Side-chain replacements in a minibinder against a PadR-family regulator

A tryptophan projects from a strand of the target, a bacterial transcription regulator PadR N-terminal domain-containing protein, and offers its broad ring to a 93-residue minibinder. All structures and binding effects described here are predictions from computer-generated interfaces, not measurements.

Target sequence: MKRLRKPSPQAVSLFAALVLSPSEWRHGYDLSRETGLSSGTLYPLLARWKSAGFLDAEWRASAEAGRPPRQVYRLTAEGLAAARAATRARLPTTTFKEVTA

Starting binder: MSKKEKEKGAILAILYLYFQRVANGEEKNPKEALKSIYNEIKSLDPEEFYEFLEDLLDDADEILKELKERAKYMPPEYKEVFDELLKEYDKIQ

A model of the two together, with the target as the first chain:
Amino acid sequence: MKRLRKPSPQAVSLFAALVLSPSEWRHGYDLSRETGLSSGTLYPLLARWKSAGFLDAEWRASAEAGRPPRQVYRLTAEGLAAARAATRARLPTTTFKEVTA
Amino acid sequence: MSKKEKEKGAILAILYLYFQRVANGEEKNPKEALKSIYNEIKSLDPEEFYEFLEDLLDDADEILKELKERAKYMPPEYKEVFDELLKEYDKIQ
């Protein structure tokens, strides 16, 4: 019996995208583009994690006429802890690239 | 899953994914949206796809309630297709 459970690579990718801006509400479309996950992979994960208490979801009105509202997602406190555990690798030097850029 | 459950789940998945694509404005018309969804579903691992169907069916009432309430904001041609899919879903009992 394993002591620790590893989420799928797809799940880790989604956690990583969400943990980068944990206080931000994110659209599924933007998460799809950031992770490279197709809708058929992404939305099942979002739905499952919301049901499990890892995500909060809210409906937001569309800025464009003739479109229905879209859901936005954000990690719950429990979700954030899980995301940090799943994505323990940090890139502390990535944001310290040359300041002249 | 039974044959009926697979059929019902597949339509629910199409309704769910269709709604997202319409909300995002991803395709120029409903036919292109459905074609994209069909191609995407065909590319999924069958076992993962059936797990997705089971998850949707477990929450079907809530999912449909939320989608139906918000589908009224769709452009008419997209709404017509949503309603047709919903009728197909309701036929399977």

In the starting model, the binder's first and third helices meet this tryptophan, W59, and a target loop containing P68, P69 and R70. The binder also covers a helical surface bearing target Y29, G40, Y43, P44 and R48. Each mutant is made from the template, meaning the best design so far, and is compared with it.

Mutant 1. E40K reverses the charge of a glutamate in binder helix 2 that hydrogen-bonds to the backbone of target G40. Scoring against the target places its predicted binding far below the template's. No reliable bound arrangement emerges. A carboxylate can accept a hydrogen bond from a backbone NH, whereas lysine cannot, so the replacement probably removes an anchor.

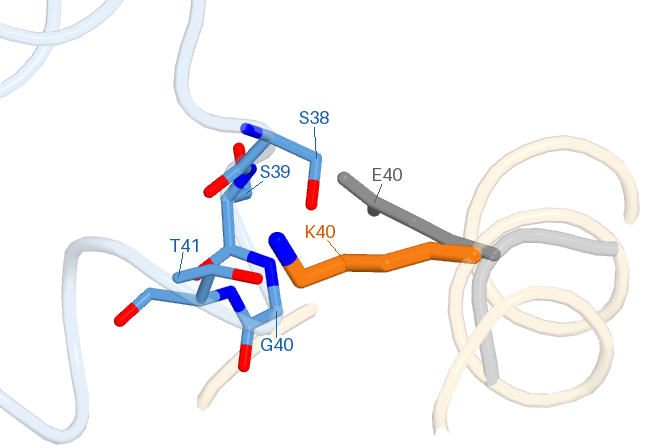
E40K laid onto the template's pose near target S38, S39, G40 and T41, with the old side chain gray, the new one orange and target residues blue. Dashes in these pictures mark polar contacts in a single prediction; the text counts only contacts that most of the models share.

Mutant 2. Y73E replaces a tyrosine in binder helix 3 that rests against target P68 and P69. Predicted binding stays about level, and the template is kept. The glutamate still touches P68 but gives up P69. Aromatic rings often pair well with proline, yet this one seems to contribute little.

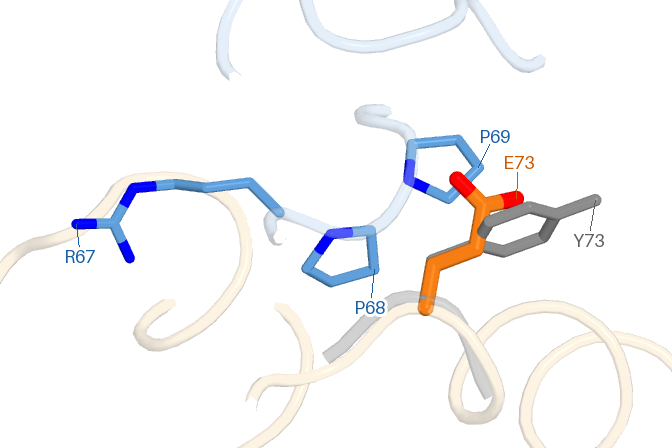
Y73E beside target R67, P68 and P69.

Mutant 3. G25R adds a long, positive side chain at a binder loop position that only grazes target R67. With G25R, the computed affinity stays roughly where it was, so glycine remains. The arginine lies near the like charge of R67, binder N24 loses its backbone hydrogen bond to that residue, and binder E26 leaves target Y29. These changes look unfavorable and do not explain the even result.

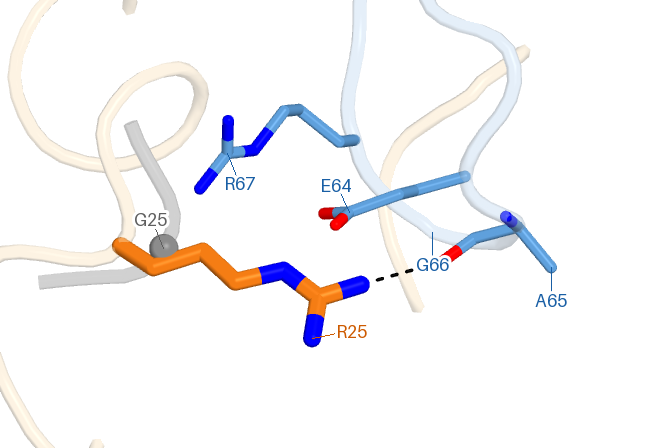
G25R beside target E64, A65, G66 and R67.

Mutant 4. F19A removes a ring in binder helix 1 that lies against both target W59 and P68. The prediction places this mutant far below the template, and the model cannot position it with confidence. Phenylalanine likely fills the nonpolar space between the strand and the loop, which a methyl group is too small to span.

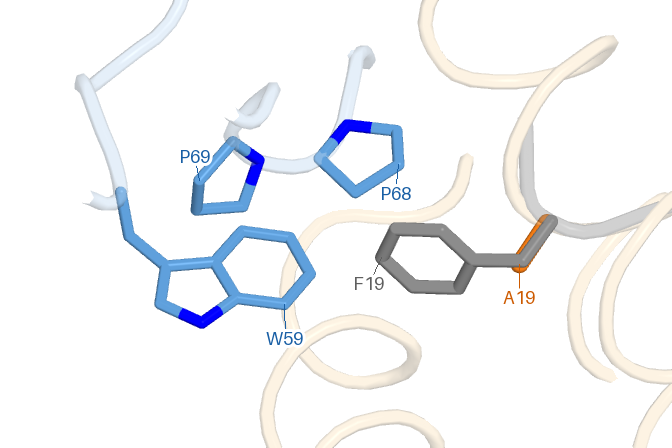
F19A laid onto the template's pose, with target W59, P68 and P69.

Mutant 5. E66L puts leucine in place of a glutamate in binder helix 3 that contacts target W59. Modelled binding goes down sharply, and no dependable complex is found. Leucine might seem a natural partner for tryptophan, but its branched shape or lack of charge may suit this position poorly. The contacts do not settle the cause.

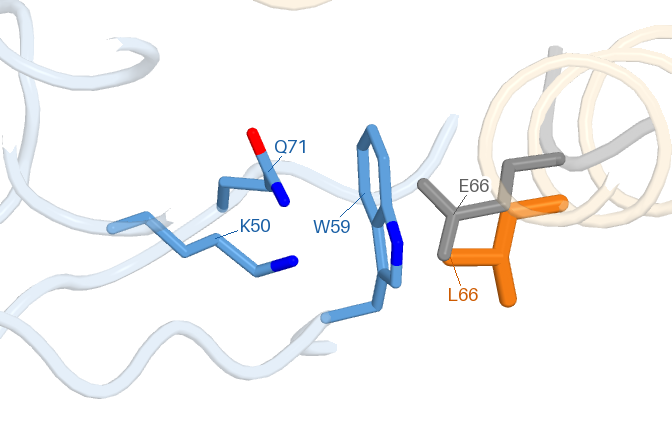
E66L with target K50, W59 and Q71.

Mutant 6. A23L enlarges an alanine in binder helix 1 that sits against target P68 and R70. With A23L, the expected affinity falls steeply. The binder's placement becomes uncertain, suggesting that the target loop approaches too closely to admit a leucine.

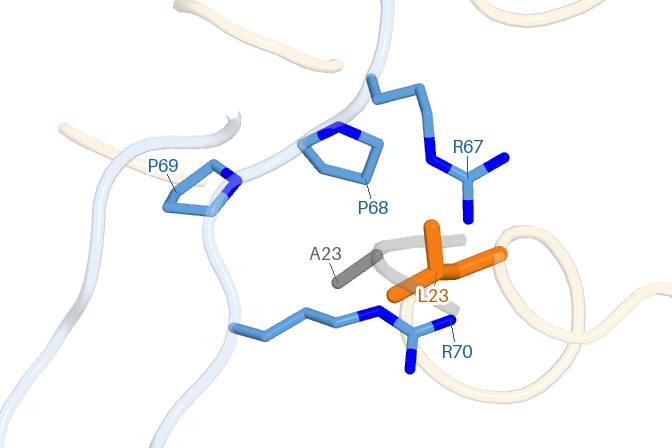
A23L beside target R67, P68, P69 and R70.

Mutant 7. A23D gives the same binder position, next to target P68 and R70, a short acidic side chain. Its computed binding ranks far below the template's, again without a convincing bound arrangement. A salt bridge to target R70 is chemically conceivable, but the added bulk and the cost of stripping water from a carboxylate probably outweigh any attraction.

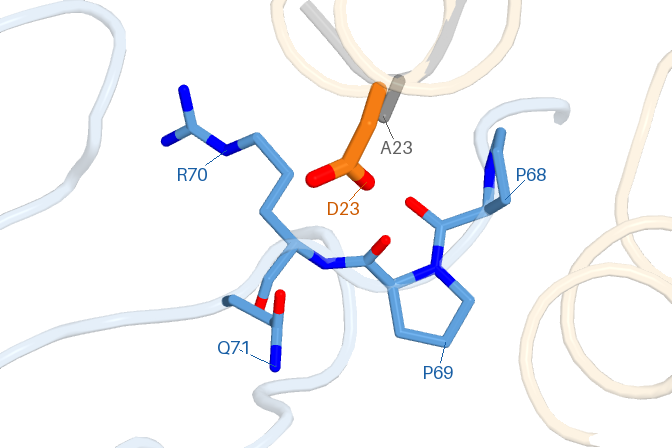
A23D laid onto the template's pose, with target P68, P69, R70 and Q71.

Mutant 8. Q20E turns an amide in binder helix 1, lying against target Y43, into an acid of nearly the same shape. Predicted binding goes down. The Y43 contact survives, and binder E40 even gains a hydrogen bond to target S39, so the contacts do not account for the loss. A charge may be costly where the aromatic ring partly shields it from water.

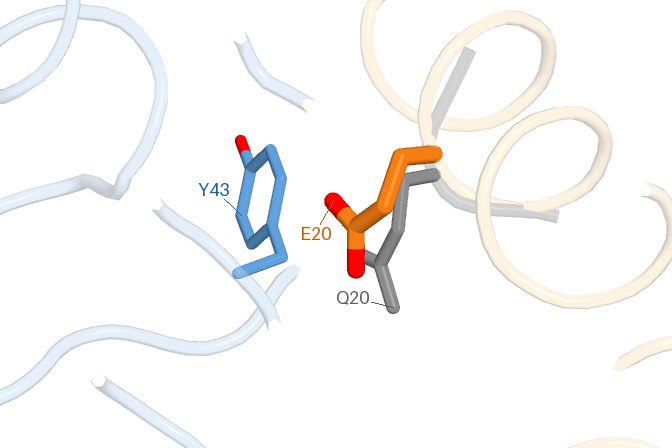
Q20E beside target Y43.

Mutant 9. L17F substitutes a ring for a leucine in binder helix 1 that also touches target Y43. With L17F, the modelled affinity is essentially unchanged, and leucine is retained. The phenylalanine rests on target G40 instead, apparently trading one contact for another of similar worth.

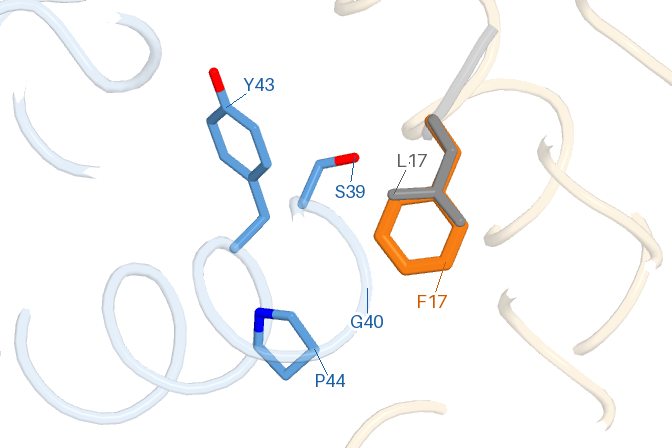
L17F with target S39, G40, Y43 and P44.

Mutant 10. L44D places an acid at a binder loop position where leucine leans on target G40. The prediction puts it about level with the template, which stands. Aspartate exchanges that contact for a hydrogen bond to target T41, and the polar gain may simply offset the lost packing.

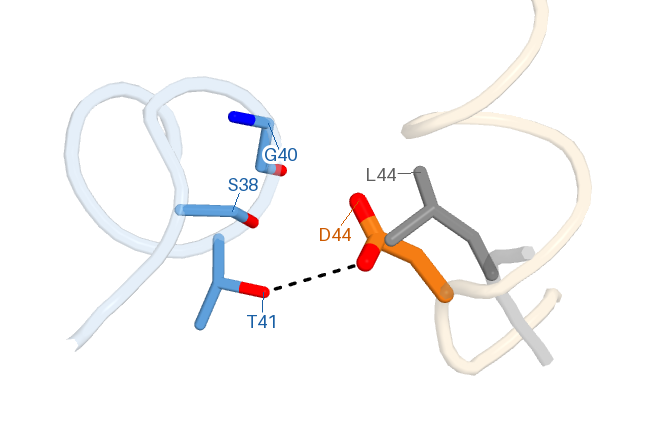
L44D with target S38, G40 and T41.

Mutant 11. E40L makes the binder's hydrogen-bond partner for the target G40 backbone nonpolar. Computed binding drops heavily, and no well-defined complex results. Since both lysine and leucine fare badly here, the likely common cause is loss of the carboxylate and its hydrogen bond.

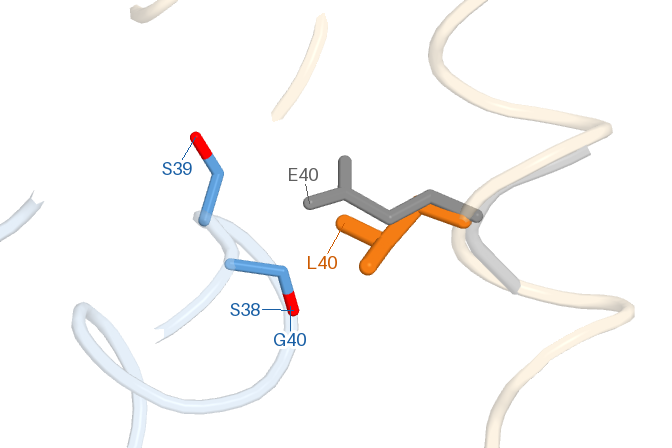
E40L laid onto the template's pose, with target S38, S39 and G40.

Mutant 12. Q20R replaces the binder glutamine on target Y43 with a longer, positive residue. With Q20R, the predicted affinity falls a long way. The arginine keeps the Y43 contact and hydrogen-bonds to target Q71 and Y73, while binder E26 gains a bond to target S39. However, binder N24 loses its hydrogen bonds to target R67 and R70, so the new bonds may come at the expense of better ones. Taken with Q20E, this suggests that position 20 prefers a neutral side chain.

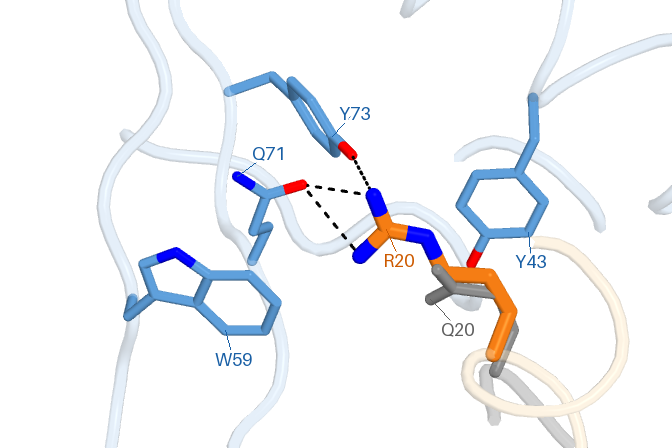
Q20R among target Y43, W59, Q71 and Y73.

Mutant 13. R70Q shortens and neutralizes an arginine in binder helix 3 that lies against target W59 and P69. Scoring places its expected binding below the template's. Glutamine retains both contacts. Elsewhere, binder Y16 reaches target A47 and binder D58 forms a salt bridge with target K2, while binder A23 and E26 part from target R70 and Y29, respectively. Arginine may offer the tryptophan a cation–π attraction that glutamine lacks, although the wider shifts could also matter.

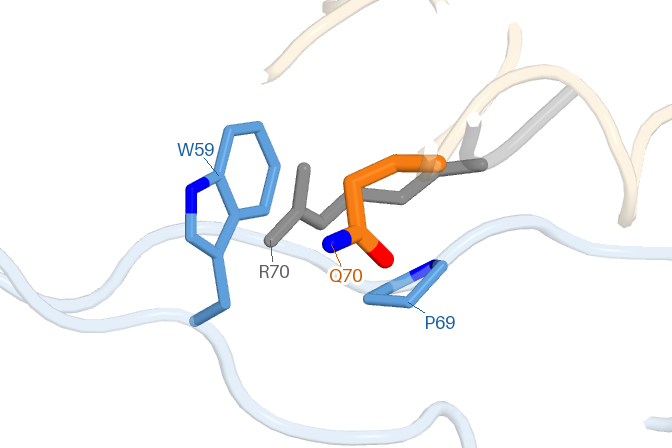
R70Q beside target W59 and P69.

Mutant 14. A23M brings a flexible, unbranched side chain to the binder position facing target P68 and R70. Modelled binding goes down greatly, and the binder has no trustworthy placement. Branched, acidic and flexible replacements all give the same result, which points to size as the limitation.

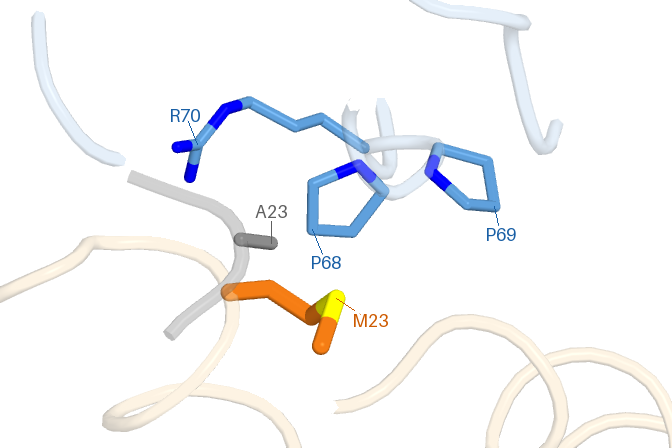
A23M beside target P68, P69 and R70.

Mutant 15. N24D converts an asparagine in binder helix 1 to an acid. The asparagine touches target Y29, makes a backbone hydrogen bond with target R67 and hydrogen-bonds to target R70. With N24D, the computed affinity rises, and this mutant becomes the template. Aspartate keeps the Y29 contact, hydrogen-bonds to target Y43 and forms a salt bridge with target R70, though the R67 bond is absent. Binder E26 also gains a hydrogen bond to target S39, and binder E48 a salt bridge to target R5. The benefit plausibly comes from placing a stronger hydrogen-bond acceptor near tyrosine and arginine without adding bulk.

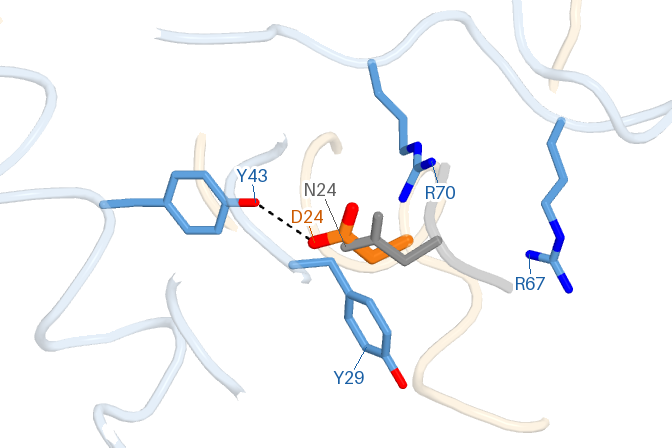
N24D among target Y29, Y43, R67 and R70.

Mutant 16. D55T replaces an aspartate in binder helix 3 that, in the N24D template, forms salt bridges with target K2 and R48 and also rests against R48. The prediction places it above the template, and it is carried forward. Threonine gives up those contacts and settles against target A47. Binder R21 gains a hydrogen bond to target S39 as binder E26 loses its own, and binder D24 loses its salt bridge to target R70. Threonine's methyl group may suit the small nonpolar surface of A47, while exposed salt bridges are often worth little in water. The rearrangement elsewhere may contribute too.

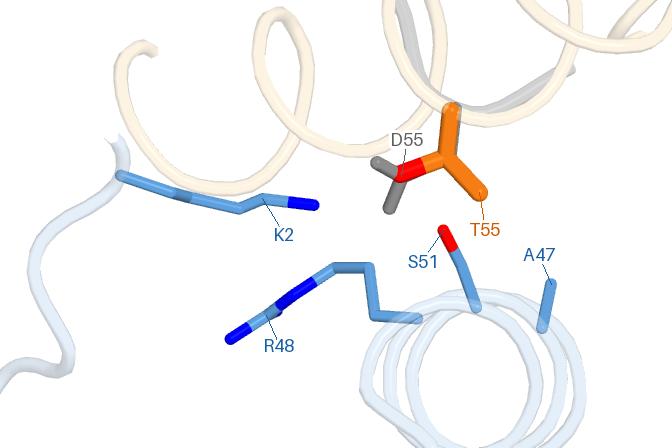
D55T with target K2, A47, R48 and S51.

The best design overall is N24D+D55T. Its predicted binding is far better than that of the starting binder, and its interface is modelled with confidence.

Final binder: MSKKEKEKGAILAILYLYFQRVADGEEKNPKEALKSIYNEIKSLDPEEFYEFLETLLDDADEILKELKERAKYMPPEYKEVFDELLKEYDKIQ

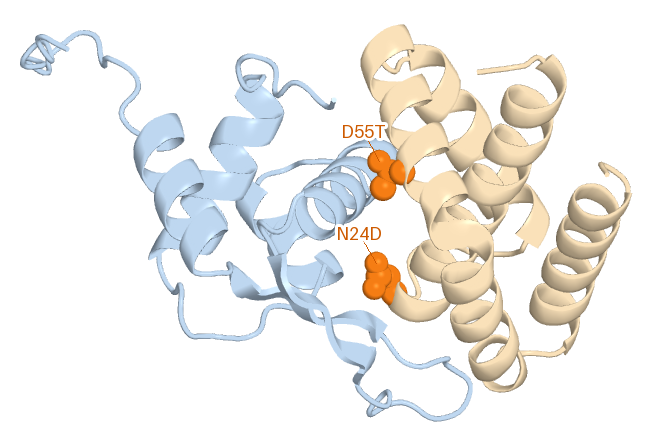
The whole final complex, with the target pale blue, the binder pale orange and the side chains of N24D+D55T as orange spheres.

The predictions favor a binder that covers target W59 and the neighboring prolines with an aromatic ring at binder position 19, supported by glutamate at 66 and arginine at 70. Binder position 23 should stay as small as alanine, and position 20 does best as a neutral glutamine against target Y43. Carboxylates are favored at binder position 40, which bonds to target S38 and the G40 backbone in the final model, and at position 24, which touches target Y29 and bonds to target Y43. At binder position 55, a small neutral threonine against target A47 is preferred to aspartate. Nearby, binder E47, E48 and E51 pair with target R5, and E51 also with target R48, although no mutant tests them.

Binder positions 17, 25, 44 and 73 tolerate the replacement tried at each, with no predicted gain. The changes the predictions warn against are added bulk at 23, either charge at 20, loss of the ring at 19, loss of the glutamate at 40 or 66, and glutamine in place of arginine at 70. Extra hydrogen bonds alone are a poor guide, since the favored replacements are those that adjust a side chain's chemistry while keeping nearly the same size.